# A helical minibinder against the sulfurtransferase Tum1

The surface that the binder covers on Tum1, the probable 3-mercaptopyruvate sulfurtransferase of *Schizosaccharomyces pombe*, is assembled from helices, strands and loops. It includes a patch of leucine, tryptophan and proline side chains and a long loop rich in charged residues. The binder is an 81-residue miniprotein with three helices.

Target sequence: MFSVGKKISFILPIKGVLQKLKDNAQKTVLLDATWYLPTDTKNGKKEYLESRLPGAQYFDIDEAKDHKNPLPHMLPPADEFASYVGKLGIDRNTNVIIYDRKGFFSSPRVFWTFKVFGHEHVFLFPNAFNAWKTEGLELETGEPRTPKPVVYEGAKLNKDLVASFDDIVKVIESPDAAGVHIVDARAHERFLGNVPESRPGLASGHIPTSINIPFTETTAAGITAPKPEEDLEKVFSSHGLTDKSVPIITSCGSGVTASVLFAALKECGFKDVRVYDESWSGYGKRANEDSSLLATGP

Starting binder sequence: DLLEVEKYIIMAYWLFELAREYLEEGKYDRALQLVNLALKYAHRAHELSKKYGHTDLAEEAKRMIEEIEKLRQEIEDAMQS

Backbone model:
């Protein structure tokens, strides 16, 4: 087992969350990032309006997106990100603590989004509602407060955290020279190409050279929390990911579960991790039109 | 014991500040709910601090109770205007 150097943990247990709430020198905002598929009977915004961690604001990944792009959940322009989070009362110096009601599912996407735009003080709180209840703390109900808008300055896309389609093509055209692992967070049968994609016009299969680590291999108790770091390292090493300096690009259907792998890899000390934001929603269309972009099977 | 006391102090202060924000917005029912919960936690912190002999935390919790009660009165007064 490789020694992990000293790092600042961004995944907070409830004691770490309480410590951030105690800090009077720096404002803290709790974000509810709960998200469900459109076909789900549950709705994250509706659940937020019924109950939340006290003072939490809602971050809607379907609103905070590039509205000019037909692909789902694409990163917004930097100025639109700044405007969106500024309306939630978040400035550059705000501690942002992100949770979702499923536990560890959509909150990593929002965490990644903040990191992409250079927000340093961002953290994940997995299993938030169960942890809150276990400590005997009550939820807030009724109409939520309206935050006072602030100006968010200095939002700029960090290209070191985002992979483009061109980045993917460079890897598959020269896999040995690139030295990059592409990791697919989708369910195994989708990776193999054994089932059709739910979106029309998408090829069934995977990016050539990619490996499959379904994101649920990195979570505990379903999708309630990430596995402990020691167990995460075993998951990654079992898939040949042992060198923490090797660049990794995560992908999935639309960038949500790829961000779960992003957070898990960063927690294990992988130094160079990017999310392929288009994921299969964009790539799969291209692979339908160009068979050199498509692999199937193991 | 000490972490349990601190948790209630932290949450009492957090809820107190949220209640002030709701009061400023004129959302008096919400403000009242939060200030009452803050008071509940401050009393728990005070009781536990005394039980465990944490005199500095007990004094802090007592001061918090006094400030929270003042805010509750402000909210109740505003509800009647």
């Amino acid at each position: 087992m490789f020694s992990v150097g000293k790092k600042i943990s961004f995944i907070l247990p409830i004691k770490g969350v309480l410590q951030k709430l105690k800090d009077n020198a720096q404002k803290t905002v709790l974000l509810d990032a709960t998200w469900y598929l459109p076909t789900d009977t549950k709705n994250g915004k509706k659940e937020y309006l019924e109950s939340r961690l006290p003072g939490a604001q809602y971050f809607d990944i379907d609103e905070a997106k590039d509205h000019k792009n037909p692909l789902p959940h694409m990163l917004p322009p930097a100025d639109e990100f700044a405007s969106y989070v500024g309306k939630l009362g978040i400035d550059r110096n705000t501690n942002v603590i992100i949770y979702d009601r499923k536990g560890f599912f959509s909150s990593p996407r929002v965490f990644w989004t903040f990191k992409v735009f250079g927000h340093e003080h961002v953290f994940l709180f997995p299993n938030a509602f169960n942890a809150w209840k276990t400590e005997g703390l009550e939820l807030e109900t009724g109409e939520p407060r309206t935050p006072k808008p602030v100006v968010y300055e200095g939002a700029k896309l960090n290209k070191d955290l985002v992979a483009s389609f061109d980045d993917i093509v460079k890897v598959i055209e020269s896999p040995d020279a690139a030295g990059v692992h592409i990791v697919d967070a989708r369910a195994h049968e989708r990776f193999l190409g054994n089932v059709p994609e739910s979106r029309p016009g998408l090829a069934s299969g995977h990016i050539p050279t990619s490996i499959n680590i379904p994101f649920t291999e990195t979570t505990a108790a379903g999708i309630t929390a990430p596995k402990p770091e020691e167990d995460l390292e075993k998951v990654f090493s079992s898939h040949g990911l042992t060198d923490k300096s090797v660049p990794i690009i995560t992908s999935c259907g639309s960038g949500v579960t790829a961000s779960v792998l992003f957070a898990a890899l960063k927690e294990c000390g992988f130094k160079d991790v990017r999310v392929y934001d288009e994921s299969w929603s964009g790539y799969g269309k291209r692979a339908n039109e160009d068979s050199s972009l498509l692999a199937t099977g193991p | 014991d000490l972490l349990e006391v601190e948790k209630y102090i932290i949450m009492a202060y957090w809820l107190f500040e949220l209640a002030r924000e709701y009061l400023e917005e004129g959302k008096y029912d919400r403000a009242l709910q939060l200030v009452n919960l803050a008071l509940k936690y401050a009393h728990r912190a005070h009781e536990l601090s005394k039980k465990y002999g944490h005199t500095d935390l007990a004094e802090e919790a007592k001061r918090m109770i006094e400030e929270i009660e003042k805010l509750r009165q402000e909210i109740e007064d505003a509800m009647q205007s």

All structures here are predicted, and effects on binding are computed from the modelled interfaces rather than measured. Each candidate makes one or more substitutions in the parent, the best binder up to that point, and is compared with it.

## The amino-terminal loop and the contact helices

The first candidate combines L3→T with M11→L and is strongly disfavored by the calculation. In the parent, binder L3 lies in the amino-terminal loop against target K15, while M11, on helix 1, nestles among target L18, W132 and L137. The altered binder cannot be placed reliably on the target. Branched leucine may fit this hydrophobic cluster less well than flexible methionine, although this candidate cannot separate the two substitutions.

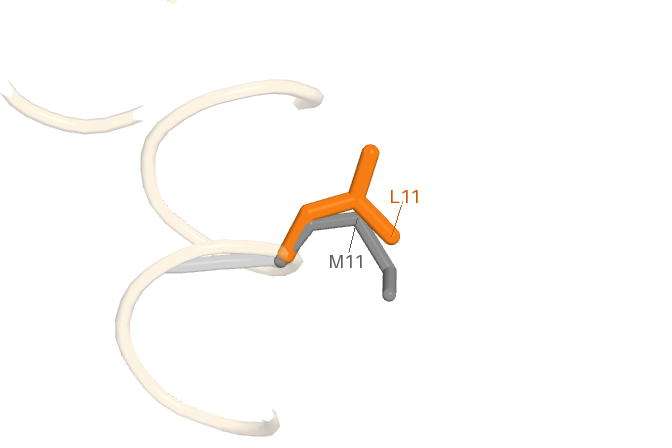
The M11→L site, with the parent overlaid on the new pose, the old side chain in gray and the new in orange; target residues, blue in close-ups, are too distant to appear. Each close-up shows one of several predicted models, with close polar atoms joined by dashes; some don't hold up in repeat predictions, and the text doesn't count them.

Pairing L3→T with L37→I leaves the calculation indifferent, and the parent stays. Threonine still meets target K15, and isoleucine, on helix 2, rests against target E138 as leucine did. Elsewhere, binder Y13 gains a hydrogen bond to target Q26 and W14 gains packing, while binder I10 and L18 lose some. Both new side chains appear to be adequate stand-ins.

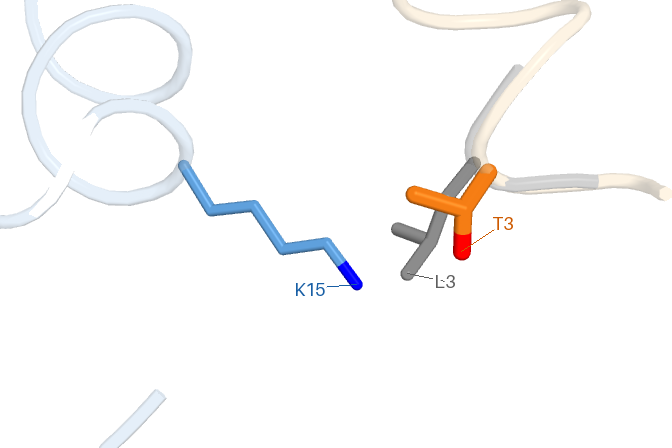
The binder's L3→T substitution beside target K15.

When L3→T comes with Y13→E, the candidate is probably disfavored and is dropped. Binder T3 has no persistent partner, and position 13, on helix 1, only grazes target N24 with either side chain. Farther along that helix, L18, Y22 and E25 lose contacts with target R145, E143 and T146, respectively. These losses may matter, but the local contacts do not explain them.

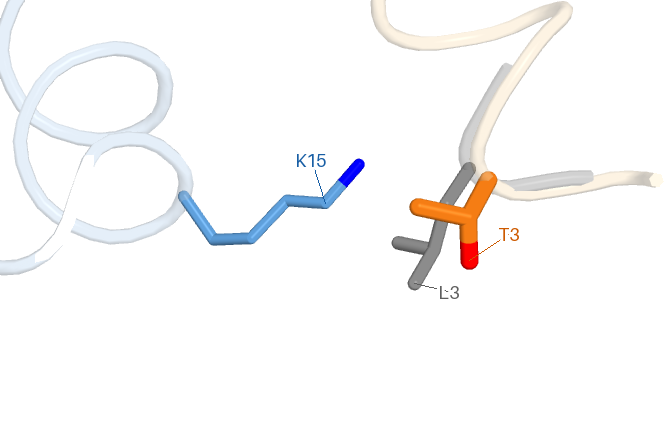
Binder position 3 in the L3→T exchange, with target K15.

## Helix 1 and its flanks

Y13→L alone is favored by the calculation, and this candidate becomes the parent. Leucine brushes target N24 as lightly as tyrosine did, while binder E21 adds packing against target R145. The direct contacts offer little explanation. Leucine's strong tendency to form helices could help, though glutamate is also helix-friendly, so an uncharged side chain may matter too.

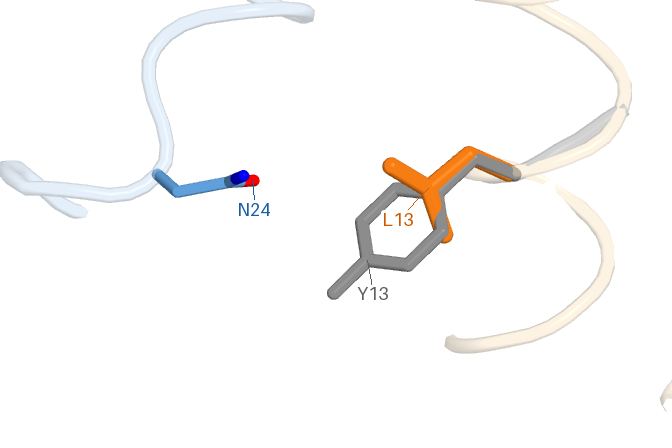
Y13→L on the binder, shown with target N24.

The calculation strongly disfavors the combination of L3→T, E6→W and L13→Y. Binder E6 has no lasting contact in the parent, whereas tryptophan lies against target K22. Position 3 stays free, position 13 stays marginal, and binder R30 loses a hydrogen bond to the backbone of target E143. An added contact thus need not improve a design, although restoring tyrosine may account for part of the decline.

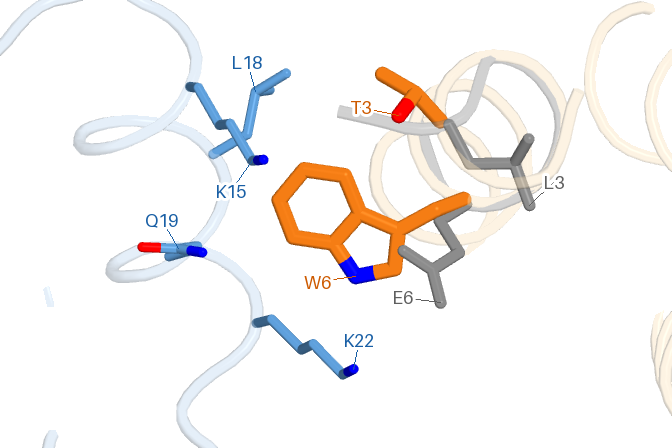
E6→W and L3→T, with target K15, L18, Q19 and K22.

A candidate carrying L3→T, L13→Y and L18→F is also heavily disfavored. Binder L18, on helix 1, spans target P54, G55 and R145; phenylalanine keeps G55 and R145 but loses P54. Neither T3 nor Y13 engages the target. A flat ring may follow this surface less closely than leucine does, but its effect is entangled with the reversal at position 13.

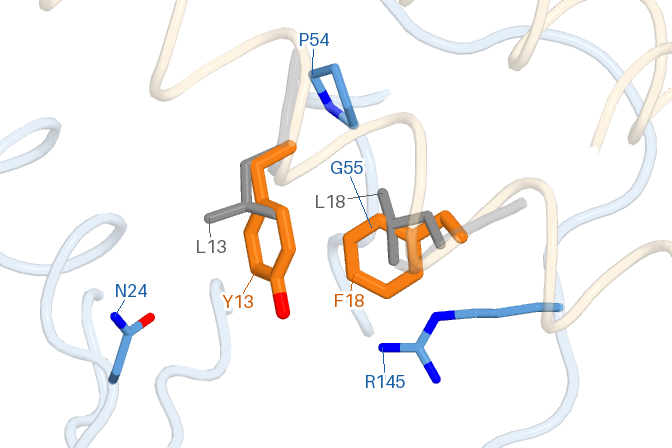
L18→F and L13→Y, with target N24, P54, G55 and R145.

On its own, L3→T is neither favored nor disfavored, and the parent keeps leucine. Neither side chain holds a consistent contact in this background. The result suggests that the preceding declines stem mainly from the substitutions accompanying L3→T, including M11→L.

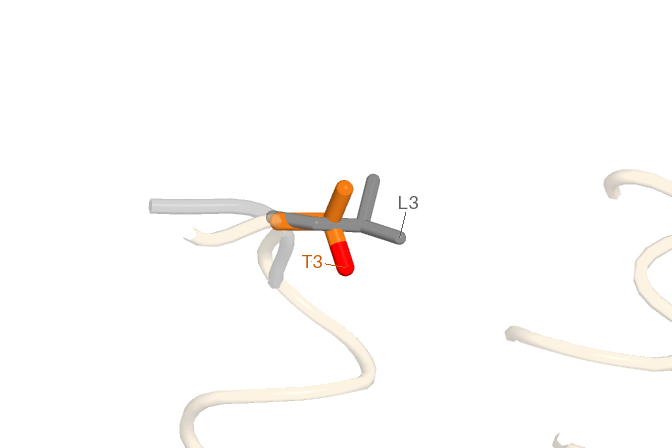
The L3→T site, with no target residue near enough to show.

M11→F together with L13→Q is sharply disfavored by the calculation. The parent's contacts between binder M11 and target L18, W132 and L137 give way to a model with no dependable placement. This echoes the M11→L candidate and suggests that the cluster needs methionine's shape as well as its hydrophobicity, though glutamine at position 13 may contribute.

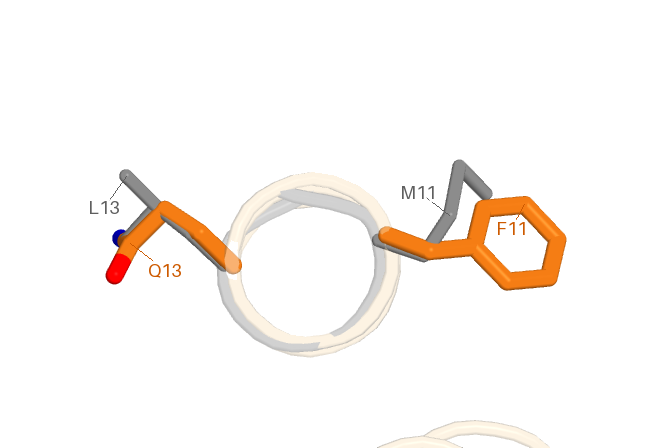
M11→F and L13→Q, with the parent superimposed on the new pose and no target residue within drawing range.

## Helix 2 and the target's charged loop

With L3→T, L13→Y and L37→F, the candidate is disfavored by a wide margin. Binder L37 lies against target E138 in the parent, but the new complex is too uncertain for contacts to be assigned. Since isoleucine is tolerated here, the aromatic ring may simply be too bulky, although the return to Y13 again clouds the attribution.

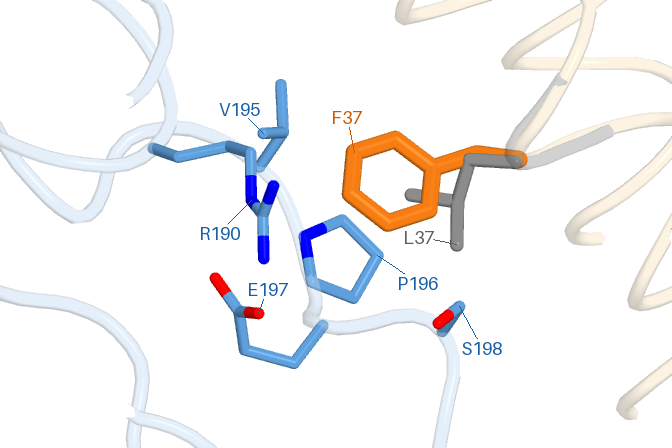
L37→F, with the parent overlaid on the new pose and target R190, V195, P196, E197 and S198 drawn.

L34→M is slightly favored by the calculation and is carried forward. Where leucine on helix 2 scarcely reaches target E140, methionine settles against it. Binder K27 also gains a hydrogen bond to target T146, and R30 gains packing with target E143. The longer side chain plausibly closes a small gap, since even a glutamate offers methylene groups for nonpolar contact.

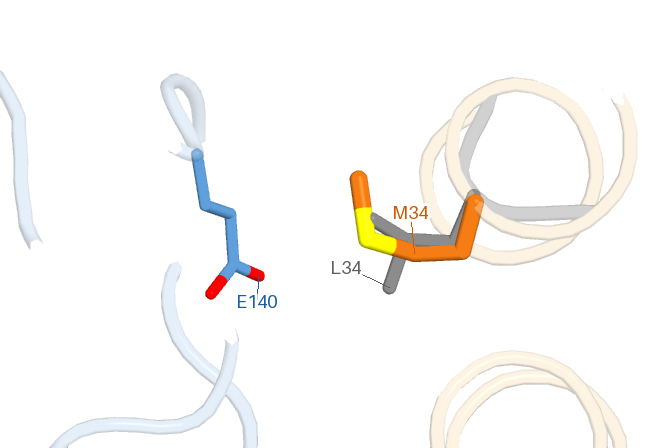
The binder's L34→M substitution next to target E140.

## The binder's periphery

The combination of L3→T, L13→Y, Q33→E, M64→L and R72→L comes out about level with the parent and is not adopted. Binder position 3 loses its packing with target K15, while neighboring L2 picks up target K15 and L18. Position 33, on helix 2, gives up a glancing contact with target T141, and Y13 skims target N24. Positions 64 and 72, on helix 3, have no regular partner before or after. Tyrosine at position 13 is therefore either harmless in this setting or offset by the other substitutions.

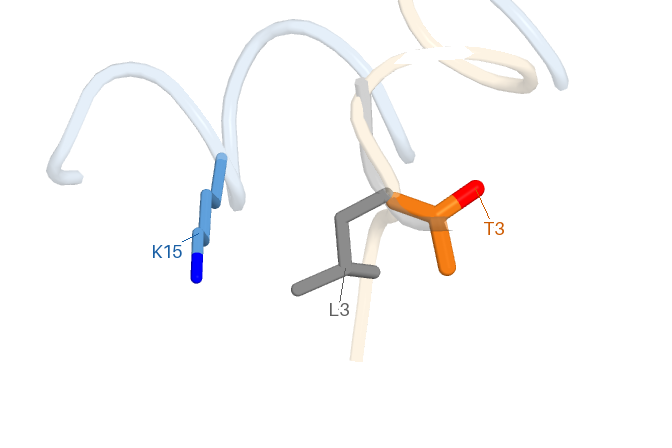
L3→T on the binder, drawn with target K15.

## The middle of helix 1 and its surroundings

The calculation strongly disfavors W14→L combined with E25→S and M34→N. In the parent, binder W14 lies against target L21 and T28 and hydrogen-bonds to the backbone of P54. Binder E25 contacts target T146 and bonds to its backbone, and M34 meets target E140. After substitution the binder sits differently: L14 and N34 are unengaged, and S25 only brushes target E217. Shortening all these side chains probably removes too much support, but their separate shares are unknown.

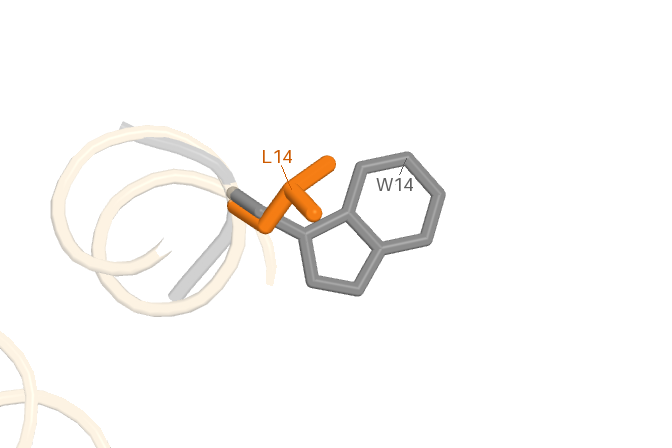
W14→L, with the parent laid over the new pose and no target residue close enough to display.

A candidate with L3→T, E17→L and M64→L is slightly favored and becomes the parent. Binder E17, on helix 1, has no stable partner, whereas leucine rests on target A25. Position 3 releases target K15, and position 64 remains out of contact. Meanwhile binder L2 meets target L18, E6 forms a salt bridge with target K22, and W14 loses target T28. Covering alanine's methyl group with leucine is a plausible source of the gain, though E17→L is not tested alone.

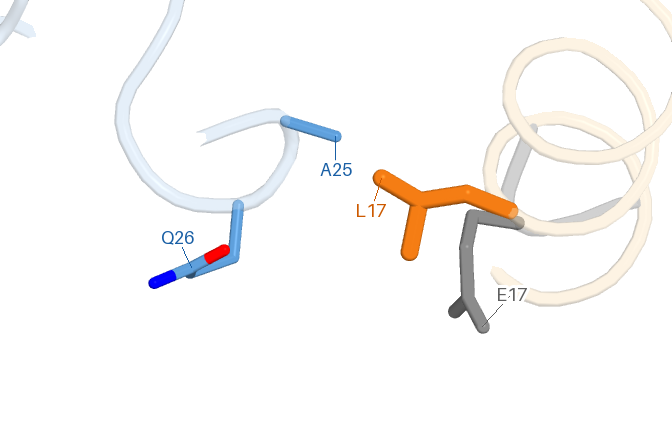
E17→L on the binder, alongside target A25 and Q26.

W14→I, as a single substitution, is strongly disfavored by the calculation. Tryptophan in this parent touches target L21, A25 and L30 and hydrogen-bonds to the P54 backbone; isoleucine retains only L21. Binder L2, K7 and M11 also lose packing, and a new hydrogen bond from Q33 to target T141 does not compensate. Here the effect belongs to position 14, most likely because isoleucine has neither the indole ring's reach nor its hydrogen-bond donor.

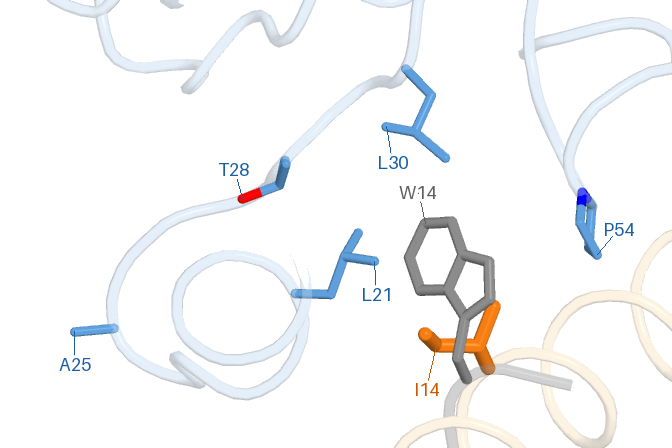
W14→I, with target L21, A25, T28, L30 and P54.

## The assembled interface

The best design carries L3→T, Y13→L, E17→L, L34→M and M64→L. The calculation strongly favors it over the starting binder, and its interface is predicted with confidence.

Final binder sequence: DLTEVEKYIIMALWLFLLAREYLEEGKYDRALQMVNLALKYAHRAHELSKKYGHTDLAEEAKRLIEEIEKLRQEIEDAMQS

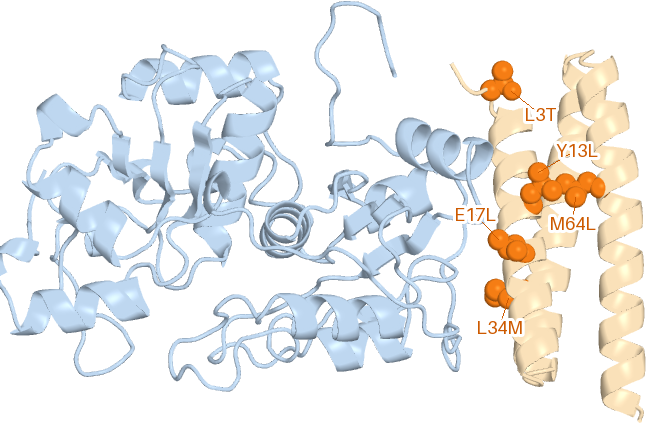
The whole final complex, with the target in pale blue, the binder in pale orange and side chains that differ from the start as orange spheres.

The predictions favor a binder that presents a closely fitted nonpolar face along helix 1. Tryptophan at position 14 has the clearest support, combining broad packing with a bond to the target's P54 backbone. Methionine at position 11 appears to suit the target's L18, W132 and L137 cluster. Around these, the favored designs have leucine at positions 13, 17 and 18, and on helix 2 they have methionine at 34 and leucine at 37, where isoleucine also seems acceptable. Position 3 accepts leucine or threonine.

Complementary charges surround this face in the model: binder E6, E21 and E24 pair with target K22, R145 and K148, and binder K7, K27, R30 and K40 with target E135, E143, E140 and E138. Binder Y22 and Y41 add hydrogen bonds to the target's charged loop. None of these positions is tested individually.

The predictions argue against replacing W14 with a smaller aliphatic residue. With less certainty, because the substitutions come in combinations, they also argue against leucine or phenylalanine at binder position 11, polar glutamate or glutamine at 13, and bulky aromatic side chains at 6, 18 and 37.